Scientist: Our target is a Streptomyces pyridoxamine 5'-phosphate oxidase N-terminal domain-containing protein: MPLMRYGWEPQLGGGEGRAPRRGYRGPSTPPNRPLEDPVPVPLGEDVLALLRLPSTCYIATTMPDGSPQLTQTWVDTDGEHVLINSVESHQKTRNIARDPRVAIAVADPAQPASYVQIRGRVVRVTTEGAAEHIEALAQKYLGGPYPWFGGRDQVRVLYVIQPERISSPRG

The starting binder is a nanobody: QLQLVESGGGLVQAGGSLRLSCTASGSTIEMGWFRQGPGKEREFVASIDVIDGETYYVDSVKGRFTISRDNAKNTLYLQMNSLKSEDTAVYYCAAITFGPPRPMLHWGKGTRVTVSS

The two are predicted to dock like this:
């Protein structure tokens, strides 16, 4: 959790959809032409600057029942993607494994009314470099090492997020 | 400026109990307990989720320590039971605040716990 306890999520109540009835032939397959693949959008200079500041960040993911879950997190960028660090066992990570679509709000805490909305998808969830990444985020946000709330045996993961739509004053 | 004030430390025999308190002077805080034993680096002990009360512990204290929070008093507690000599340390309350220009990590001054064998 980039903040001490941020990233905690409630237990999702069970209630999966039922298996399709036996013998049902669904409607004809929807037209097989996929909608155009989402086209990656560049992070503009103003958005990159915001992601490099210790900005306030919220990420929305989709719970199993389709409802949104919103959590606060730390954020940065590699210049092309939005990068978020989390814990492998947290609900947010399970949500992303099922449905990689996310929405992100990022704001400079000194100018909270001037925020950016980013819609996109998580294109990779990895443990590679995740411990180093949370330390880099801690240096940006706290000015020092990550204190490892939750203990040193927690497994950190990195979400690599491809932007697809951005609402900002500059782009 | 956020202030964190710990209390409740002292000398106790092995098998004994202590209750630590940490009172915060200001706004909303993610909070937890850390400790630094003689010649060791500071290590995580326990934390509590402010929203749902879920608790986290380092393995060496599970079943012996209980973290809790009194929201009305803005006070974090650590009940330490079945104390062992390896629990000897300075115990620090830690909190992270939100705010301009950026979040800050705050540490209390610590309270000393000595467990005699």
């Amino acid at each position: 959790m980039p903040l001490m306890r941020y990233g905690w999520e409630p237990q999702l109540g069970g209630g999966e959809g039922r298996a399709p009835r036996r013998g049902y032939r669904g409607p004809s397959t929807p037209p097989n032409r996929p909608l155009e693949d989402p086209v990656p959008v560049p992070l503009g200079e103003d958005v990159l600057a915001l992601l490099r500041l210790p900005s306030t960040c919220y990420i929305a993911t989709t719970m199993p029942d389709g409802s949104p879950q919103l959590t606060q997190t730390w954020v940065d960028t590699d210049g092309e993607h939005v990068l978020i660090n989390s814990v492998e066992s947290h609900q947010k990570t399970r949500n992303i494994a099922r449905d990689p679509r996310v929405a992100i709000a990022v704001a400079d805490p000194a100018q909270p009314a001037s925020y950016v909305q980013i819609r996109g998808r998580v294109v990779r969830v990895t443990t590679e470099g995740a411990a180093e990444h949370i330390e880099a985020l801690a240096q940006k946000y706290l000015g020092g090492p990550y204190p490892w709330f939750g203990g040193r045996d927690q497994v950190r993961v990195l979400y690599v997020i491809q932007p697809e739509r951005i609402s900002s004053p500059r782009g | 400026q956020l202030q964190l004030v710990e209390s409740g430390g002292g000398l106790v025999q092995a098998g004994g109990s202590l209750r630590l308190s940490c009172t915060a002077s200001g706004s909303t805080i993610e909070m937890g307990w850390f400790r630094q034993g003689p010649g060791k680096e500071r290590e995580f002990v326990a934390s509590i989720d402010v929203i749902d009360g879920e608790t986290y512990y380092v393995d060496s204290v599970k079943g012996r320590f209980t973290i809790s929070r009194d929201n009305a008093k803005n006070t974090l507690y650590l009940q330490m039971n079945s104390l062992k000599s390896e629990d000897t340390a300075v115990y620090y309350c830690a909190a992270i605040t939100f705010g301009p220009p950026r979040p800050m990590l705050h540490w209390g001054k610590g309270t000393r716990v000595t467990v005699s064998s």

Numbering is sequential along each chain, with no antibody scheme. How does the binder sit?

Colleague: The structures and binding outcomes here are all computed, not measured. The binder's Phe34, Phe44 and Ile96 gather around Phe149 in a target loop. Its Ile96 and Leu105 meet Leu142 on a target helix, Pro103 rests on neighbouring Tyr141, and Phe98 reaches Gln72 on a target strand. Elsewhere, binder Asp49 forms a salt bridge with target Arg5.

Scientist: The first step is Ile48Val + Leu105Gln. Ile48 has no consistent partner, while Leu105 touches target Leu142. Would this variant improve our hit?

Colleague: No, a predicted setback, with no reliable binding pose. Polar glutamine may be a poor match for the target's leucine, though the two swaps aren't separated.

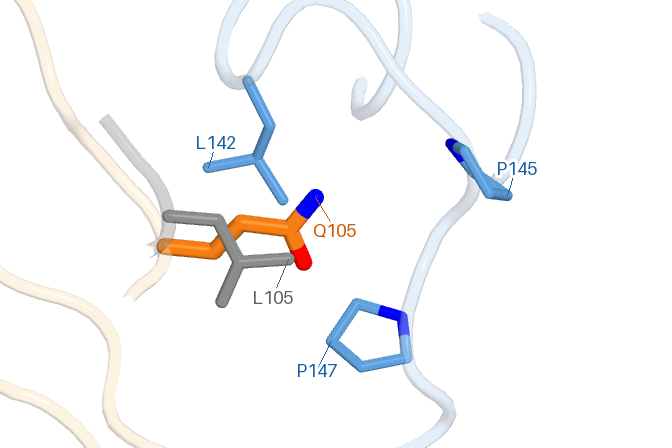
Leu105Gln near target Leu142, Pro145 and Pro147, with the old side chain gray, the new one orange and target residues blue. The close-ups each come from a single predicted structure, whose polar contacts are dashed; only those that persist from model to model count as bonds in the text.

Scientist: In Glu30Val + Pro103Tyr, the glutamate grazes target Met1, Met4 and Tyr6, and the proline lies on target Tyr141. Would you expect this to help engagement?

Colleague: Yes, it should help greatly, and it becomes the baseline. Val30 meets target Phe149, while Tyr103 hydrogen-bonds to target Gln72 and lies against Trp74 and Tyr141. The pose shifts: binder Ser47 bonds to the target's Phe149 backbone, Phe98 moves from target Gln72 to Thr56 and Pro109, and Arg102 leaves target Pro54. Both new side chains plausibly suit their aromatic surroundings, so neither gets sole credit.

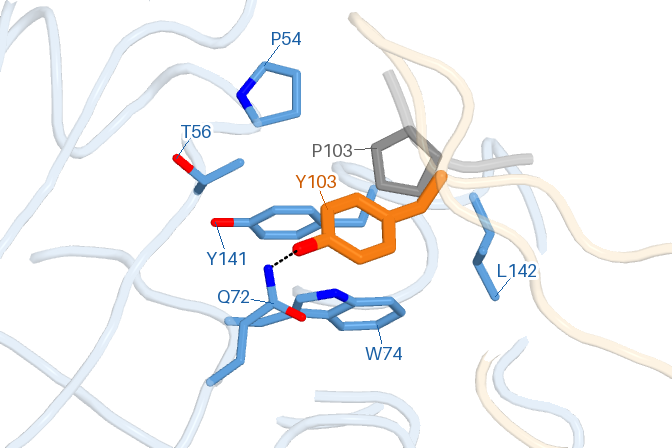
Pro103Tyr with target Gln72, Trp74 and Tyr141.

Scientist: Is Tyr56Thr + Leu105Tyr likely to strengthen binding? Tyr56 skims target Tyr6 and Gly150, and Leu105 now sits among target Leu142, Pro147 and Phe149.

Colleague: No, it's predicted to weaken it sharply, and no dependable pose emerges. Tyrosine may be too bulky or polar for leucine's place, although the other swap could contribute.

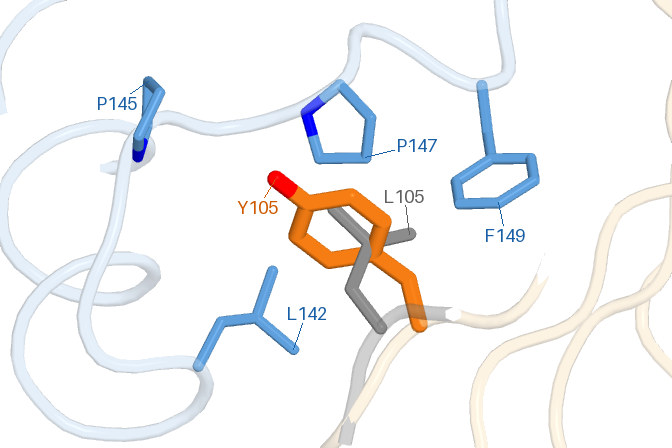
Leu105Tyr with target Leu142, Pro147 and Phe149.

Scientist: Binder Gly32 just brushes target Phe149. Where does Gly32Leu stand relative to the baseline?

Colleague: Far behind in the predictions, without a convincing placement. Glycine has no side chain, so leucine probably takes up room needed to seat the target's ring.

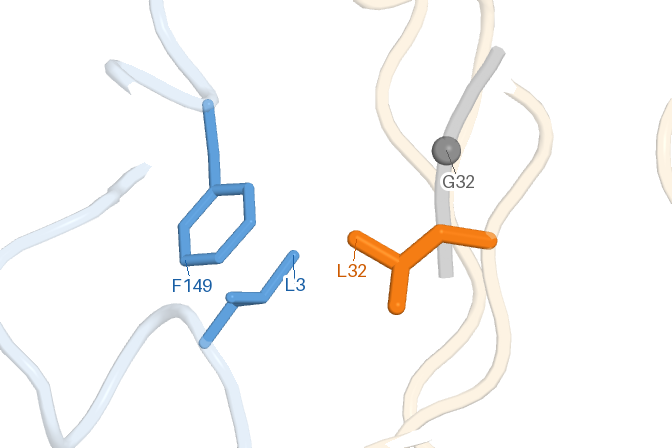
Gly32Leu with target Leu3 and Phe149.

Scientist: Pro101 touches target Pro109, and Tyr103 engages target Gln72, Trp74 and Tyr141. Would moving to Pro101Val + Tyr103Asn improve our hit?

Colleague: No, it's modelled as a setback. Asn103 hydrogen-bonds to target Trp74 and pairs backbones with Tyr141, but the Gln72 bond goes. Val101 only grazes the target, and binder Phe98 and Ser47 lose packing as the pose moves. The new bonds apparently don't make up for those losses.

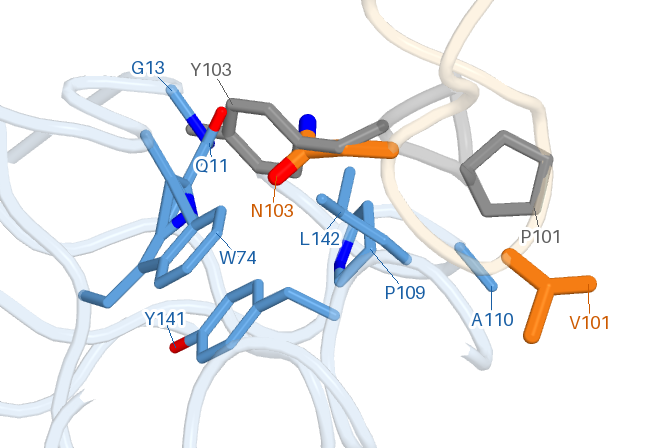
Pro101Val + Tyr103Asn with target Trp74, Pro109 and Tyr141.

Scientist: Val30 rests on target Phe149, and Pro101 on target Pro109. Would you expect Val30Ile + Pro101Tyr to help?

Colleague: Yes, it's expected to help, and both swaps carry forward. In an adjusted pose, Ile30 stays on Phe149, while Tyr101 covers target Pro109 and Ala110. Either larger side chain could be burying more nonpolar surface.

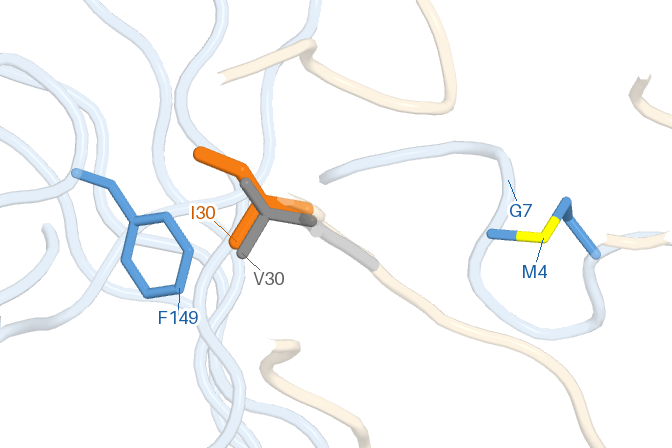
Val30Ile with target Met4, Gly7 and Phe149.

Scientist: Is Ile29Leu + Tyr103Asn likely to strengthen binding? Ile29 lightly touches target Gln72, while Tyr103 bonds to it and leans on target Trp74 and Tyr141.

Colleague: No, predicted binding weakens. Leu29 finds no lasting contact, and Asn103 again bonds to Trp74 and the Tyr141 backbone. Binder Arg102 gains packing, but Phe98 and Tyr101 both leave target Pro109. This recurring shift suggests that Tyr103 helps position the surrounding binder loop.

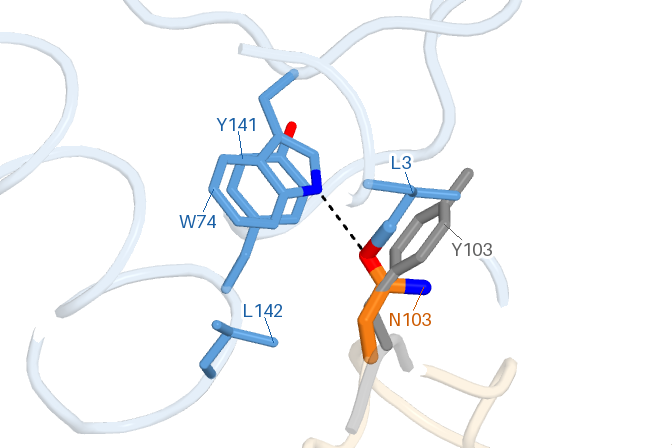
Tyr103Asn near target Trp74, Tyr141 and Leu142, with the old binder laid onto the new pose.

Scientist: Tyr103Leu + Met104Glu replaces that same tyrosine and a methionine that skims target Leu142. Where does it stand?

Colleague: Far behind the baseline, as modelled. Leu103 still touches target Trp74 and Tyr141, but its side chain cannot hydrogen-bond to Gln72, and binder Phe98 and Tyr101 again slip off target Pro109. Glu104 only grazes Leu142, though a charge beside that greasy residue may add to the cost.

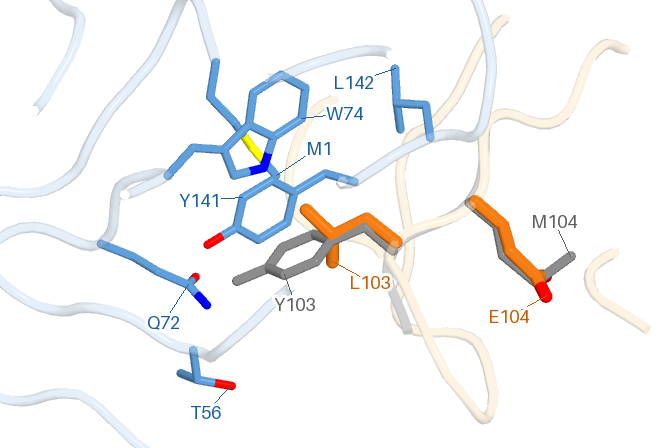
Tyr103Leu + Met104Glu with target Gln72, Trp74, Tyr141 and Leu142.

Scientist: Leu105 nestles against target Leu142, Pro147 and Phe149. Would adopting Leu105Phe improve our hit?

Colleague: No, a computed setback. Phenylalanine keeps the same partners, so the contacts alone don't explain it. The pose moves, perhaps because a broad, flat ring fits less well than branched leucine.

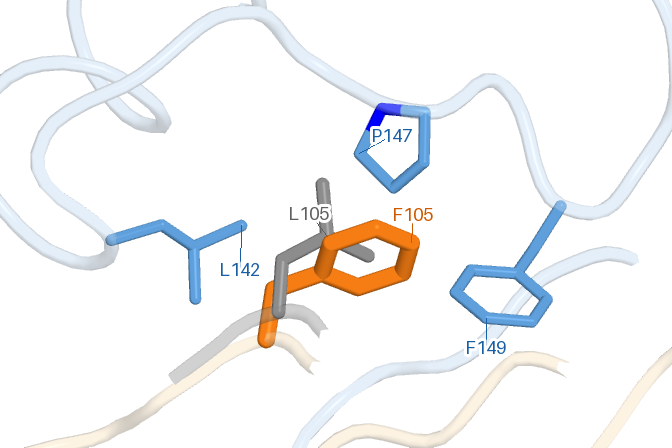
Leu105Phe with target Leu142, Pro147 and Phe149.

Scientist: Binder Pro100 makes no persistent contact with the target. Would you expect Pro100Ser to help engagement?

Colleague: Yes, it's predicted to help, and it joins the baseline. The pose shifts, but serine has no steady partner either. Removing proline's backbone constraint might let the loop settle better, although no new contact accounts for the gain.

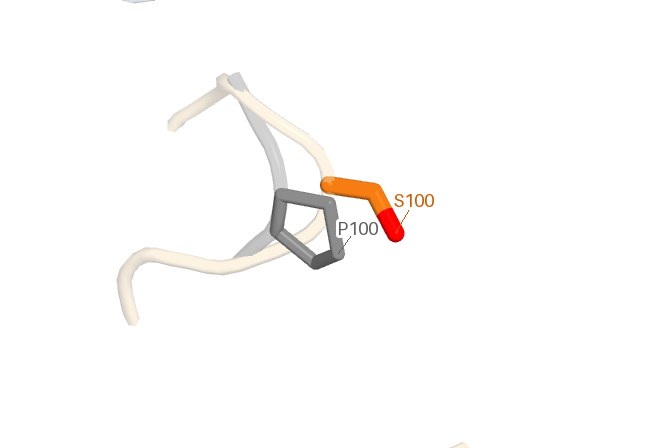
Pro100Ser, with no target residue close enough to be drawn.

Scientist: Ile96 bridges target Leu142 and Phe149, while Phe98 covers target Thr56 and Pro109. Is Ile96Arg + Phe98Leu likely to strengthen binding?

Colleague: No, expected binding is much weaker, and the pose becomes uncertain. Arginine would bring charge into a hydrophobic patch, and leucine may not span what the ring did. Either could be responsible.

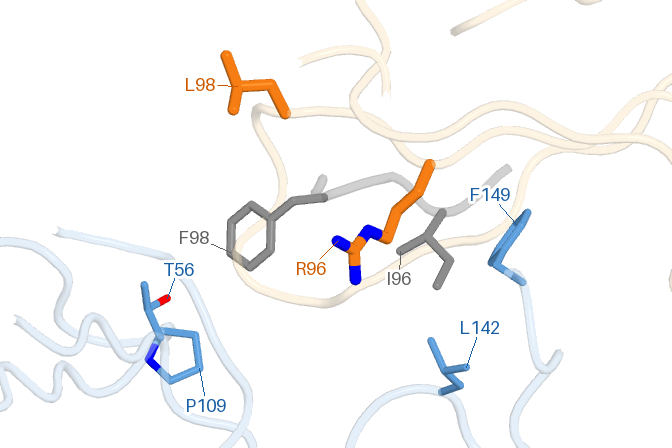
Ile96Arg + Phe98Leu with target Thr56, Pro109, Leu142 and Phe149.

Scientist: Where does Gly32His + Tyr103Glu stand? The glycine brushes target Phe149, and the tyrosine joins target Gln72, Trp74 and Tyr141.

Colleague: Far behind in predicted binding, with no trustworthy pose to inspect. Histidine may crowd Phe149, while glutamate offers a charge where the target's aromatic residues previously met a ring.

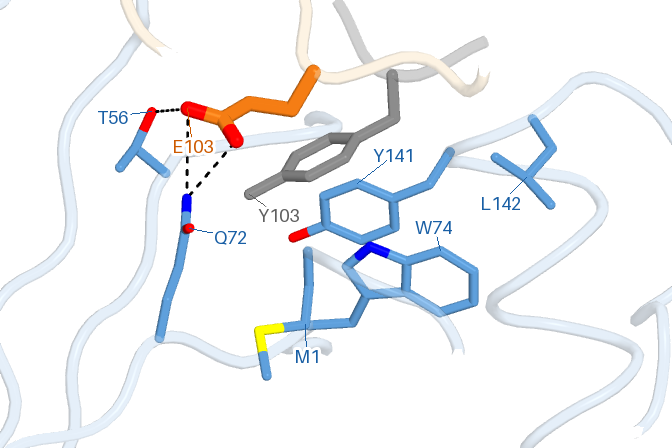
Tyr103Glu with target Gln72, Trp74 and Tyr141.

Scientist: Ile29 grazes target Gln72, and Ile96 lies against target Leu142 and Phe149. Would switching to Ile29Tyr + Ile96Tyr improve our hit?

Colleague: No, a large predicted setback, and the binder can't be placed reliably. I suspect tyrosine is too large for the central position 96, but the swap at 29 might also disturb its own loop.

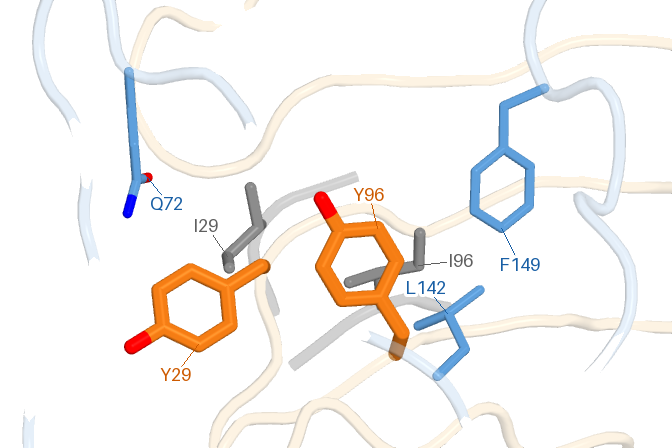
Ile29Tyr + Ile96Tyr with target Gln72, Leu142 and Phe149.

Scientist: Would you expect Ile30Met + Phe98Thr to help? Ile30 touches target Phe149, and Phe98 rests on target Thr56 and Pro109.

Colleague: No, it's expected to hinder engagement badly. Met30 retains Phe149 in a shifted pose, while Thr98 has no stable contact. Threonine's shorter reach looks the likelier cause, though methionine isn't cleared.

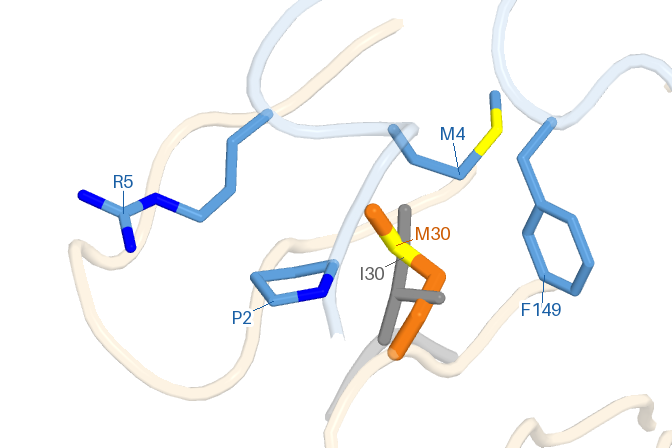
Ile30Met with target Met4, Arg5 and Phe149.

Scientist: Phe98Pro + Tyr103Asp replaces the ring on target Thr56 and Pro109 and the ring on target Trp74 and Tyr141. Is stronger binding likely?

Colleague: No, modelled binding is far weaker. Neither new residue keeps a regular partner, and binder Tyr101 slides from target Pro109 and Ala110 to Pro54. Losing both rings probably unseats the loop, and proline may also distort it.

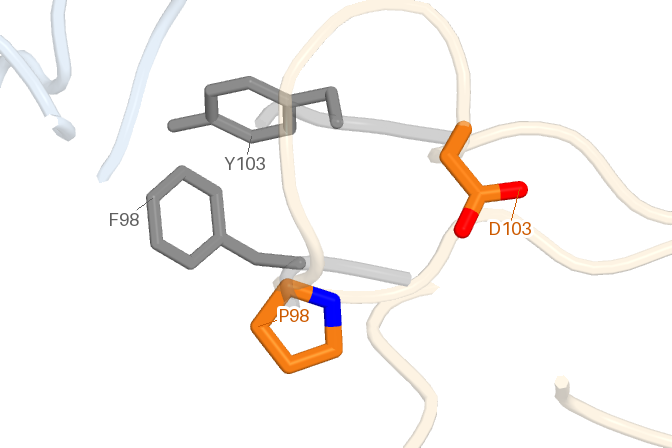
Phe98Pro + Tyr103Asp, with the old binder laid onto the new pose and no target residue close enough to be drawn.

Scientist: Gly32 sits at the edge of target Phe149, which Leu105 contacts along with target Leu142 and Pro147. Where does Gly32Val + Leu105Lys stand?

Colleague: It's computed to be far behind, with no well-defined pose. That fits both a lack of room at 32 and a penalty for placing lysine's charge among nonpolar residues.

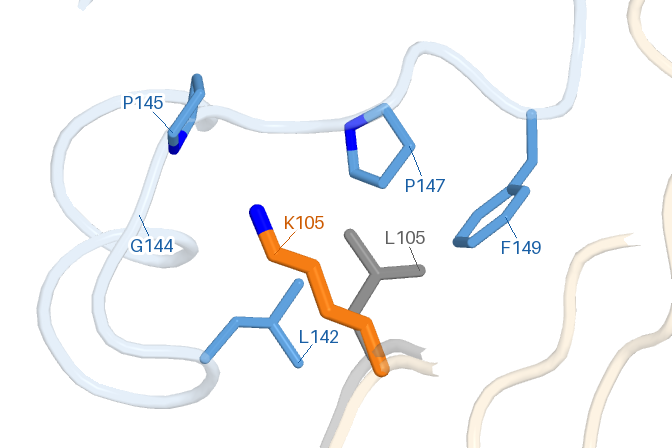
Leu105Lys with target Leu142, Pro147 and Phe149.

Scientist: Would Tyr103Trp + Leu105Trp improve our hit? Tyr103 bonds to target Gln72 beside Trp74 and Tyr141, and Leu105 touches target Leu142, Pro147 and Phe149.

Colleague: No, the prediction is a major setback. Trp103 touches the same residues but loses the hydrogen bond, and Trp105 loses Leu142. Binder Ala94 also leaves target Phe149, and Phe98 leaves target Thr56. The larger rings may push the surfaces out of register.

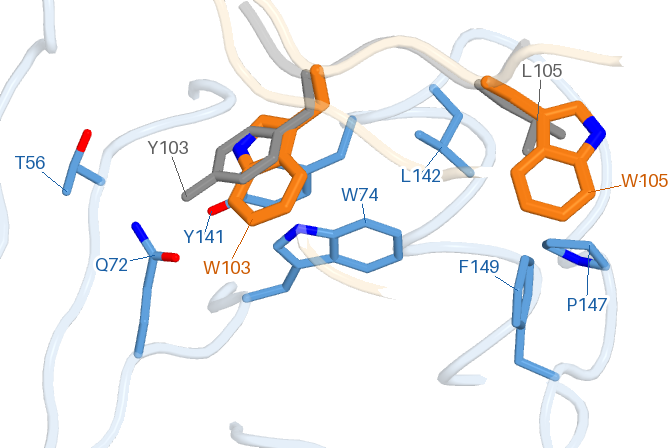
Tyr103Trp + Leu105Trp with target Gln72, Trp74, Tyr141, Leu142 and Phe149.

Scientist: Which design comes out best overall?

Colleague: The one carrying Glu30Ile + Pro100Ser + Pro101Tyr + Pro103Tyr relative to the start. Its predicted binding is far better, and its interface is modelled with confidence.

Its sequence is: QLQLVESGGGLVQAGGSLRLSCTASGSTIIMGWFRQGPGKEREFVASIDVIDGETYYVDSVKGRFTISRDNAKNTLYLQMNSLKSEDTAVYYCAAITFGSYRYMLHWGKGTRVTVSS

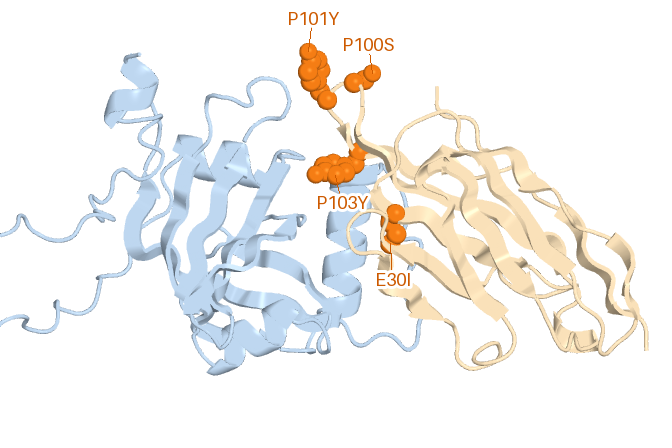
The whole final complex, with the target pale blue, the binder pale orange and side chains that differ from the start as orange spheres.

Scientist: So what does this target want from a binder?

Colleague: The predictions favor a close hydrophobic fit around target Phe149, supplied by binder Ile30, Phe34, Phe44, Ala94, Ile96 and Leu105, with Ser47 bonding to the target backbone. Positions 96 and 105 also cover target Leu142 and do best with branched aliphatic side chains, while position 32 does best as glycine.

They also favor aromatic residues along the binder's long loop: Phe98 on target Thr56 and Pro109, Tyr101 on target Pro109 and Ala110, and Tyr103 on target Trp74 and Tyr141 with a hydrogen bond to Gln72. Serine is preferred to proline at 100, possibly for loop shape.

The clearest things to avoid are leucine at 32 and phenylalanine at 105, each unfavorable alone. Paired swaps also argue, less directly, against charge or extra bulk at 96 and 105, and against replacing Phe98 or Tyr103.